The target was a DUF7009 family protein from Flavobacteriaceae, possibly a single domain of it.

Target sequence: MKVRIKGNSIRMRITKTEVSQFCKTGYIQEETQFINSTFTYALISQADALEMTATFEDNKLIIVLPLGSIEDWENSKKVGFSHSISLTDGKKLSLLVEKDFTCLEDRGEDESENYPNPKLQH

Its binding site was a set of strands carrying both hydrophobic and charged side chains, bordered by a helix end and loops. The binder was a nanobody, numbered here sequentially rather than by an antibody scheme.

Starting design: EVQLQASGGGFVQPGGSLRLSCAASGYISRLAAVGWFRQAPGKEREFVSAIMILLSDKTYYADSVKGRFTISRDNSKNTVYLQMNSLRAEDTATYYCAPLKSLLRRKFDSVYDYWGQGTQVTVSS

The predicted pose of the binder on its target:
């Protein structure tokens, strides 16, 4: 499971096995251990959720999906889900949850952190 | 895997109160949710209450216990509690706590193969 945070934009990418687990149990989580704390990032489905949301409390970054959104996701060709939440000062929080494809993982590098390669942008 | 152990059962009169404890062998904060279940002699095990650990403030109750039972947790003590008030004869059962393997409401009845010893609650006049 991968998380990317860039300003007011959060993206979670989950593997085929993680999609299967998420659709079966209604959640998937992962932890990053620090010396004095643990950061948790998770994807949860909820029946009473009307729209995709995100919360950050108690060192837990959680994206919530409506339960109806994930019912057939494991077996569908749908790549993922996106939503934009309006914040109080005219800012927006952009959320993206998507399946993680092998070619994006092969190098172990986050291309958003690399210098642009003009030949790869065609 | 985090293992859970229920305790705090006993004998109590109808209308009385009892608090059950569910202690974890590992950090309870690593669980997605914790549930309480009970089984009376000759009956199937039934769901009582659940608390979501992963997303705070979400609690769930069986209709038979709503308004009488309260589930809570204390991370400093690594423990989940079930406060049982206004106890009735039909609340007599062995009570178990377990990690929930699914957060889907239809899956709350999903169980481990092994539930441990549980704790006996007896409500008798």
């Amino acid at each position: 499971m991968k998380v990317r945070i860039k300003g007011n934009s959060i993206r979670m990418r989950i593997t085929k096995t993680e999609v299967s687990q998420f659709c079966k149990t209604g959640y998937i989580q992962e932890e990053t251990q620090f010396i004095n704390s643990t950061f948790t990032y998770a994807l949860i489905s909820q029946a009473d959720a009307l729209e995709m949301t995100a919360t950050f409390e108690d060192n837990k970054l959680i994206i919530v999906l409506p339960l109806g959104s994930i019912e057939d996701w494991e077996n569908s060709k749908k790549v993922g889900f996106s939503h934009s939440i309006s914040l109080t000062d005219g800012k927006k929080l952009s959320l993206l949850v998507e399946k993680d494809f092998t070619c994006l993982e092969d190098r172990g590098e986050d291309e958003s952190e690399n210098y642009p390669n003009p030949k790869l942008q065609h | 895997e985090v293992q859970l152990q229920a305790s705090g059962g006993g004998f109590v009169q109808p209308g009385g109160s009892l608090r059950l404890s569910c202690a974890a062998s590992g950090y309870i904060s690593r669980l997605a949710a914790v549930g309480w279940f009970r089984q009376a002699p000759g009956k199937e095990r039934e769901f009582v209450s659940a608390i979501m650990i992963l997303l705070s403030d979400k609690t769930y109750y069986a209709d038979s216990v709503k308004g009488r039972f309260t589930i809570s947790r204390d991370n400093s003590k690594n423990t989940v509690y079930l406060q049982m008030n206004s106890l009735r004869a039909e609340d007599t059962a062995t009570y178990y706590c377990a990690p929930l393997k699914s957060l889907l409401r239809r899956k709350f009845d999903s169980v481990y193969d092994y539930w441990g010893q549980g704790t006996q609650v007896t409500v008798s006049s």

At the start, binder Leu54 in CDR2 lay on a hydrophobic patch that included target Tyr27, Ala42 and Ile44. CDR1 also reached Tyr27, while CDR3 met the helix end at target Thr25. All structures and binding effects here were computed, and only experiments could confirm them.

## Trial 1: A32L and I53S

Binder Ala32 in CDR1 rested on target Tyr27, and binder Ile53 in CDR2 made a backbone hydrogen bond to target Lys60. Replacing them with leucine and serine was predicted to destabilize the complex severely. The nanobody could no longer be placed reliably, so no contacts explained the loss, and the starting design remained the current lead.

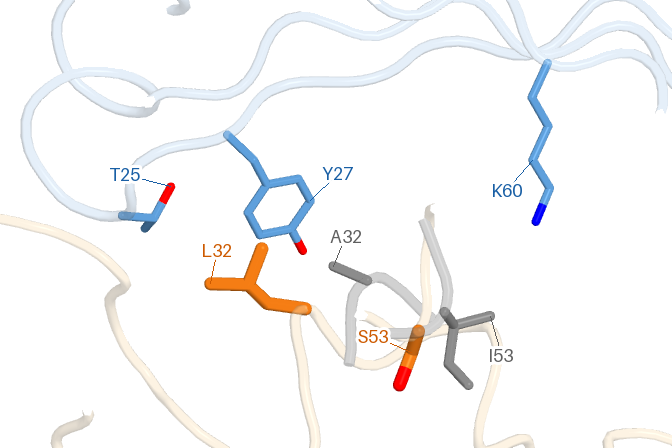
A32L and I53S near target Thr25, Tyr27 and Lys60, with old side chains gray, new ones orange and target residues blue. Dashes in these pictures mark polar contacts in a single prediction; a bond that most other predictions lack is treated as absent in the text.

## Trial 2: A32P and S110E

Proline replaced the same alanine against target Tyr27, and glutamate replaced CDR3 Ser110, which had no stable target contact. Predicted affinity increased, and this design became the current lead.

Pro32 still lay on Tyr27, and Glu110 found no partner. Binder Arg30 gained a hydrogen bond to target Thr38, while target Lys60 lost both its bond to binder Ile53 and its unfavorable proximity to binder Arg73. Proline may have stiffened CDR1, but the two replacements were not separated.

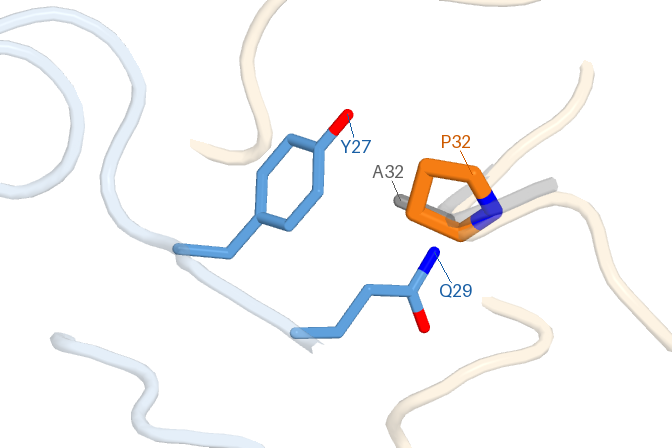
A32P beside target Tyr27 and Gln29.

## Trial 3: R105E and R106D

Two CDR3 arginines, neither in lasting contact with the target, became acidic. Predicted binding was essentially unchanged, and the current lead stayed. Contacts appeared elsewhere, including binder Met52 against target Gln46, but the new side chains engaged nothing on the target, probably explaining why their charge mattered little.

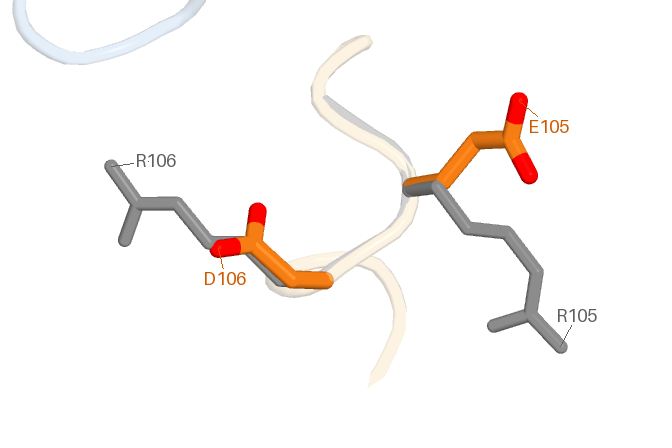
R105E and R106D, with no target residue near enough to draw.

## Trial 4: S56R and K107R

Binder Ser56 hydrogen-bonded to target Glu57, and binder Lys107 to the backbone of target Lys24. Arginine at both positions was predicted to be tolerated without benefit, and neither was kept. Arg56 lay against Glu57 and formed a salt bridge, while Arg107 preserved the backbone bond. The cost of taking charges out of water may have offset the new attraction.

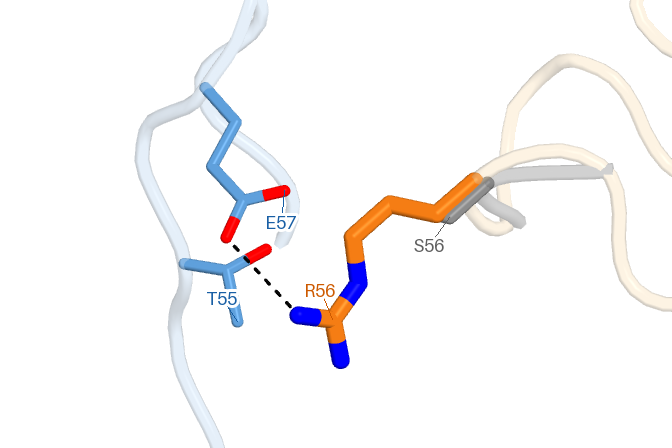
S56R with target Thr55 and Glu57.

## Trial 5: S56G and L104A

Glycine replaced binder Ser56, the partner of target Glu57, and alanine replaced CDR3 Leu104, which covered target Thr25, Gly26 and Leu67. Predicted affinity decreased, so the pair was dropped.

Gly56 lost hold of Glu57. Ala104 made a backbone-to-backbone hydrogen bond with Thr25 but lacked the leucine's packing, and binder Arg30 and Lys107 lost hydrogen bonds, although others formed. Either shortened side chain could have been responsible.

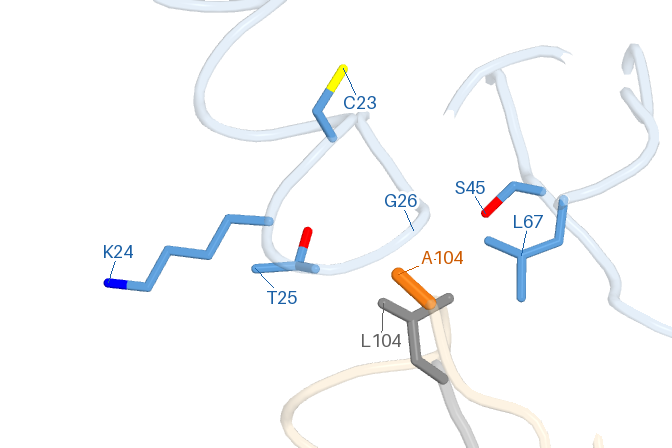
L104A among target Cys23, Lys24, Thr25, Gly26, Ser45 and Leu67.

## Trial 6: I53M and S56G

Binder Ile53, which now only grazed target Lys60, became methionine, and Ser56, bonded to target Glu57, again became glycine. The pair was predicted to be tolerated, leaving the current lead in place. Met53 stayed at the fringe of Lys60, Gly56 had no partner, and binder Lys58 gained a hydrogen bond to target Gln46. The serine's bond thus seemed dispensable, making L104A the likelier cause of the previous loss.

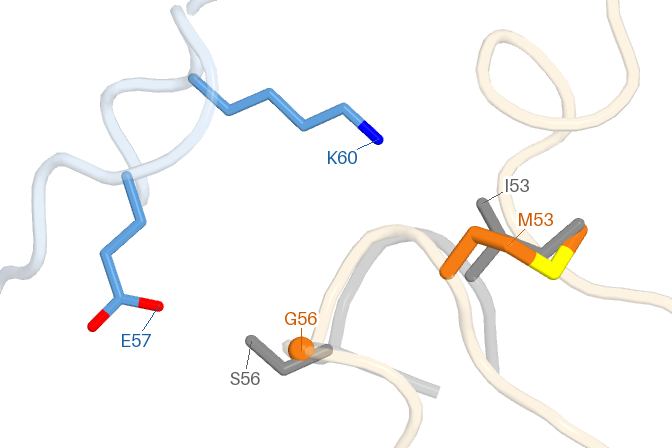
I53M and S56G near target Glu57 and Lys60.

## Trial 7: I53K and K58H

Lysine replaced binder Ile53 beside target Lys60, and histidine replaced binder Lys58, which formed a salt bridge with target Asp48. Predicted binding was sharply reduced, and both were discarded. No dependable bound structure emerged. Repulsion from Lys60 and loss of the salt bridge were both plausible causes, since histidine is mostly uncharged at neutral pH.

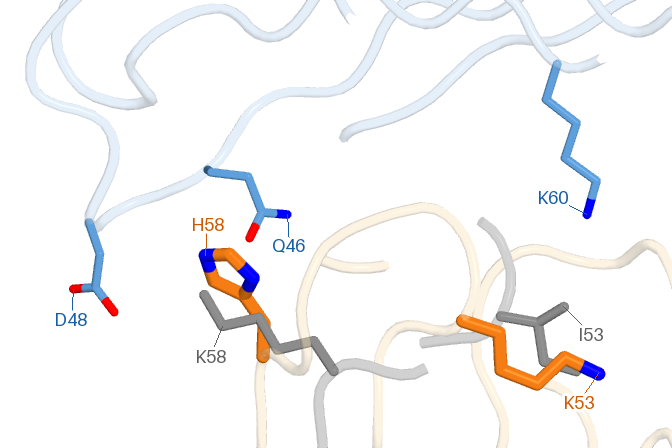
I53K and K58H with target Gln46, Asp48 and Lys60.

## Trial 8: K107R

Binder Lys107, hydrogen-bonded to the backbone of target Lys24, was now replaced alone. Predicted affinity held steady, and lysine was retained. Arginine made the same bond, suggesting that either long, basic side chain could serve as the donor.

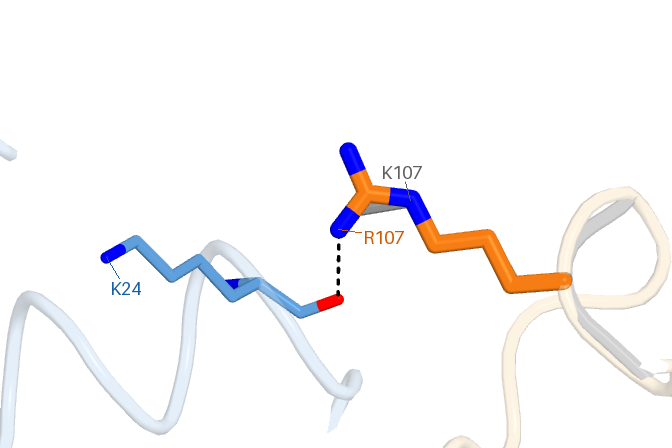
K107R beside target Lys24.

## Trial 9: P32A and S102A

Binder Pro32, on target Tyr27, reverted to alanine. Alanine also replaced CDR3 Ser102, which touched target Thr25 and hydrogen-bonded to its backbone. The pair was predicted neither to stabilize nor to destabilize the complex appreciably, and was not adopted.

Both alanines kept their packing, but the serine's bond disappeared. A new salt bridge from binder Arg30 to target Glu31 and a backbone bond from binder Leu103 to target Gln46 may have compensated. Neither the proline nor the hydroxyl appeared essential.

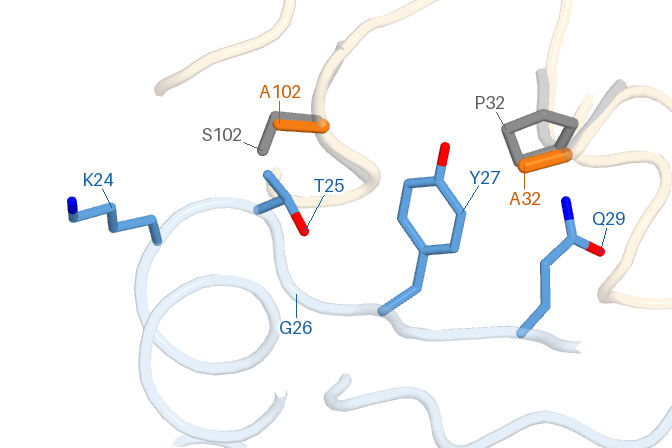
P32A and S102A with target Lys24, Thr25, Gly26, Tyr27 and Gln29.

## Trial 10: R105E

Binder Arg105, which had no persistent target partner, had its charge reversed alone. Predicted binding was about the same, and the current lead stood. Glu105 likewise stayed out of the interface, consistent with trial 3.

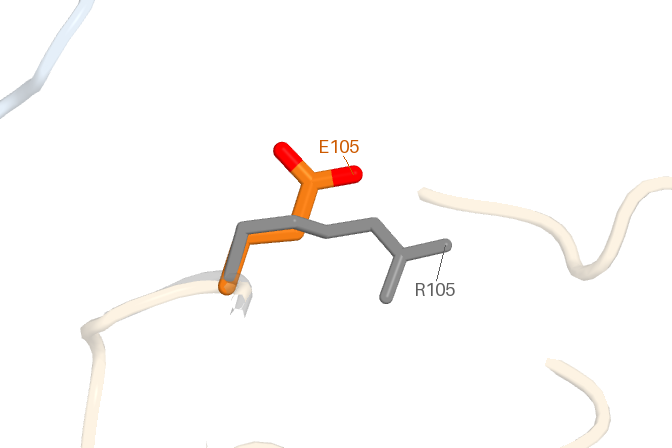
R105E, with no target residue within drawing range.

## Trial 11: S102N and K107R

Binder Ser102 and Lys107 hydrogen-bonded to the target backbone at Thr25 and Lys24, respectively. Their replacement by asparagine and arginine was predicted to be damaging and was not carried forward.

Asn102 still touched Thr25 but bonded to the Lys24 backbone instead, while Arg107 lost its contact. Because K107R alone had been neutral, the longer asparagine was the likely cause, perhaps by competing with the arginine at the helix end.

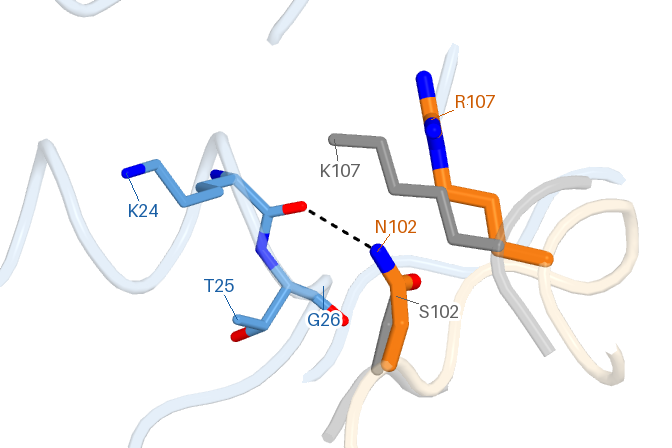
S102N and K107R near target Lys24, Thr25 and Gly26.

## Trial 12: P32I and L54I

Isoleucine replaced both binder Pro32, on target Tyr27, and binder Leu54, on target Ala42 and Ile44. Predicted affinity decreased, and the current lead was kept.

Ile32 still met Tyr27. Ile54 touched target Ile44 and Ile62 but not Ala42, and binder Arg30 lost its bond to target Thr38. Isoleucine branches close to the backbone and may have fitted poorly at either position.

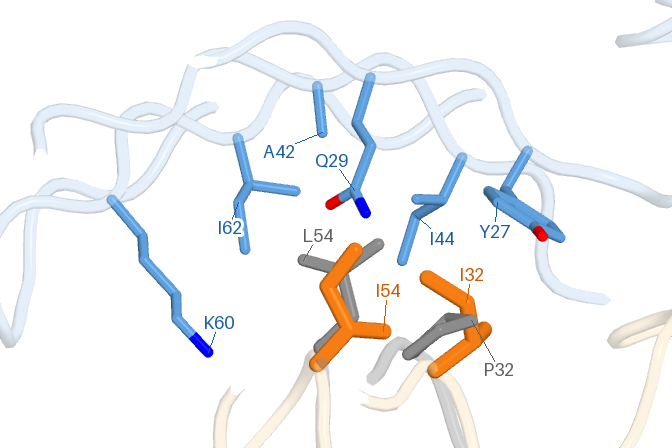
P32I and L54I among target Tyr27, Gln29, Ala42, Ile44, Lys60 and Ile62.

## Trial 13: M52L and S56R

In CDR2, leucine replaced Met52, which had no regular target contact, and arginine replaced Ser56, the partner of target Glu57. Together they were predicted to stabilize the complex, and both entered the current lead.

Leu52 brushed target Gln46, Arg56 formed its salt bridge with Glu57, and binder Leu103 gained a backbone hydrogen bond to Gln46. Since S56R had brought no gain in trial 4, the benefit probably involved Leu52, alone or with the arginine.

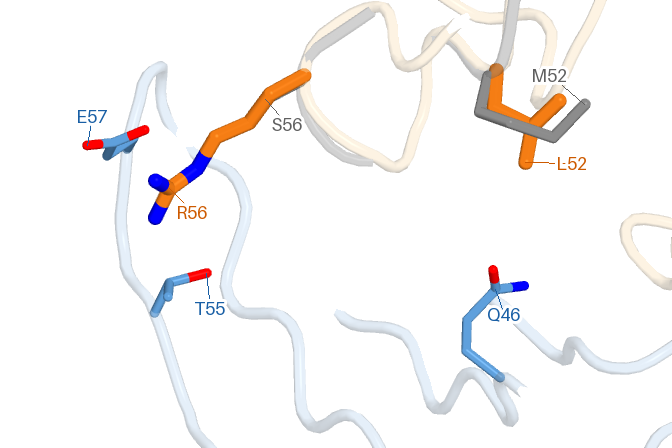
M52L and S56R with target Gln46, Thr55 and Glu57.

## Trial 14: L52G and L55G

Binder Leu52 lightly touched target Gln46, and binder Leu55 rested on target Ile44 and Gln46. Glycine at both was predicted to be highly damaging, and the design was set aside.

Gly52 had no stable contact, and Gly55 only skimmed target Ile44 and Ile62. Binder Tyr60 and Leu103 lost their bonds to Gln46, and binder Leu104 left target Leu67. Two glycines may have loosened CDR2 enough to disturb its neighbors.

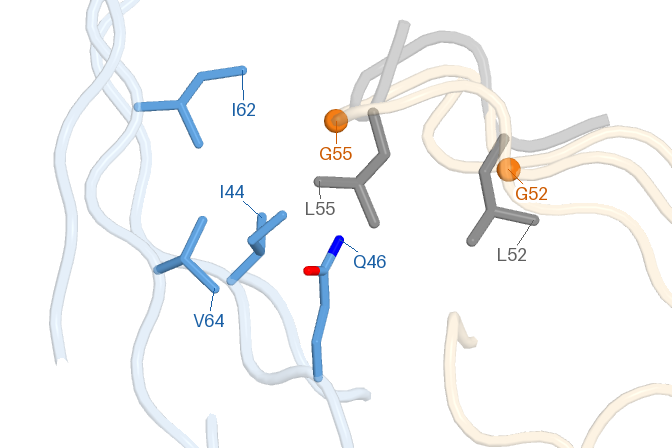
L52G and L55G near target Ile44, Gln46, Ile62 and Val64.

## Trial 15: L55A

Binder Leu55, against target Ile44 and Gln46, was shortened to alanine. Predicted binding was improved, and the replacement was kept. Ala55 still touched Gln46, but binder Tyr60 and Leu103 lost their bonds to it, and binder Leu54 left target Ile62. These contacts did not explain the gain; alanine may have relieved crowding without the flexibility of glycine.

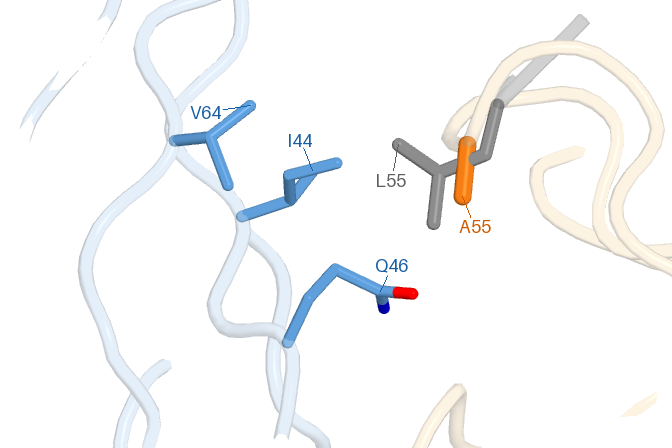
L55A beside target Ile44, Gln46 and Val64.

## The final design and its interface

The design from trial 15 was the best overall. It carried A32P, M52L, L55A, S56R and S110E, and its predicted binding was greatly improved over the start.

Final design: EVQLQASGGGFVQPGGSLRLSCAASGYISRLPAVGWFRQAPGKEREFVSAILILARDKTYYADSVKGRFTISRDNSKNTVYLQMNSLRAEDTATYYCAPLKSLLRRKFDEVYDYWGQGTQVTVSS

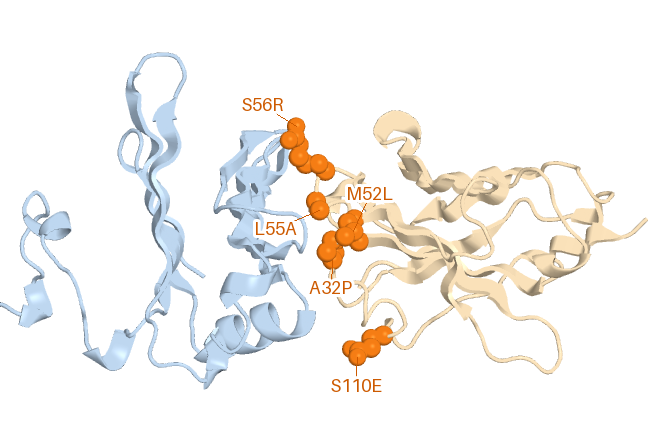
The final complex, with the target pale blue, the binder pale orange and side chains that differ from the start as orange spheres.

The predictions favored a hydrophobic center, with binder Leu54 and Leu103 on target Tyr27 and Ile44, and binder Leu104 across target Thr25, Gly26 and Leu67. Beside it they favored compact binder residues: proline or alanine at 32, alanine at 55, and serine or alanine at 102, with leucine at the peripheral position 52.

Around this center, binder Ser102, Leu103 and Lys107 hydrogen-bonded to the target backbone at the helix end. Basic binder residues Arg30, Arg56 and Lys58 paired with target Glu31, Glu57 and Asp48, respectively, although position 56 was permissive. Charge at binder positions 105 and 106 mattered little.

The warnings all came from paired replacements, so individual blame remained uncertain. The predictions disfavored binders with bulky branched residues at 32, serine or lysine at 53, isoleucine at 54, histidine at 58, asparagine at 102, alanine at 104, or glycine at both 52 and 55.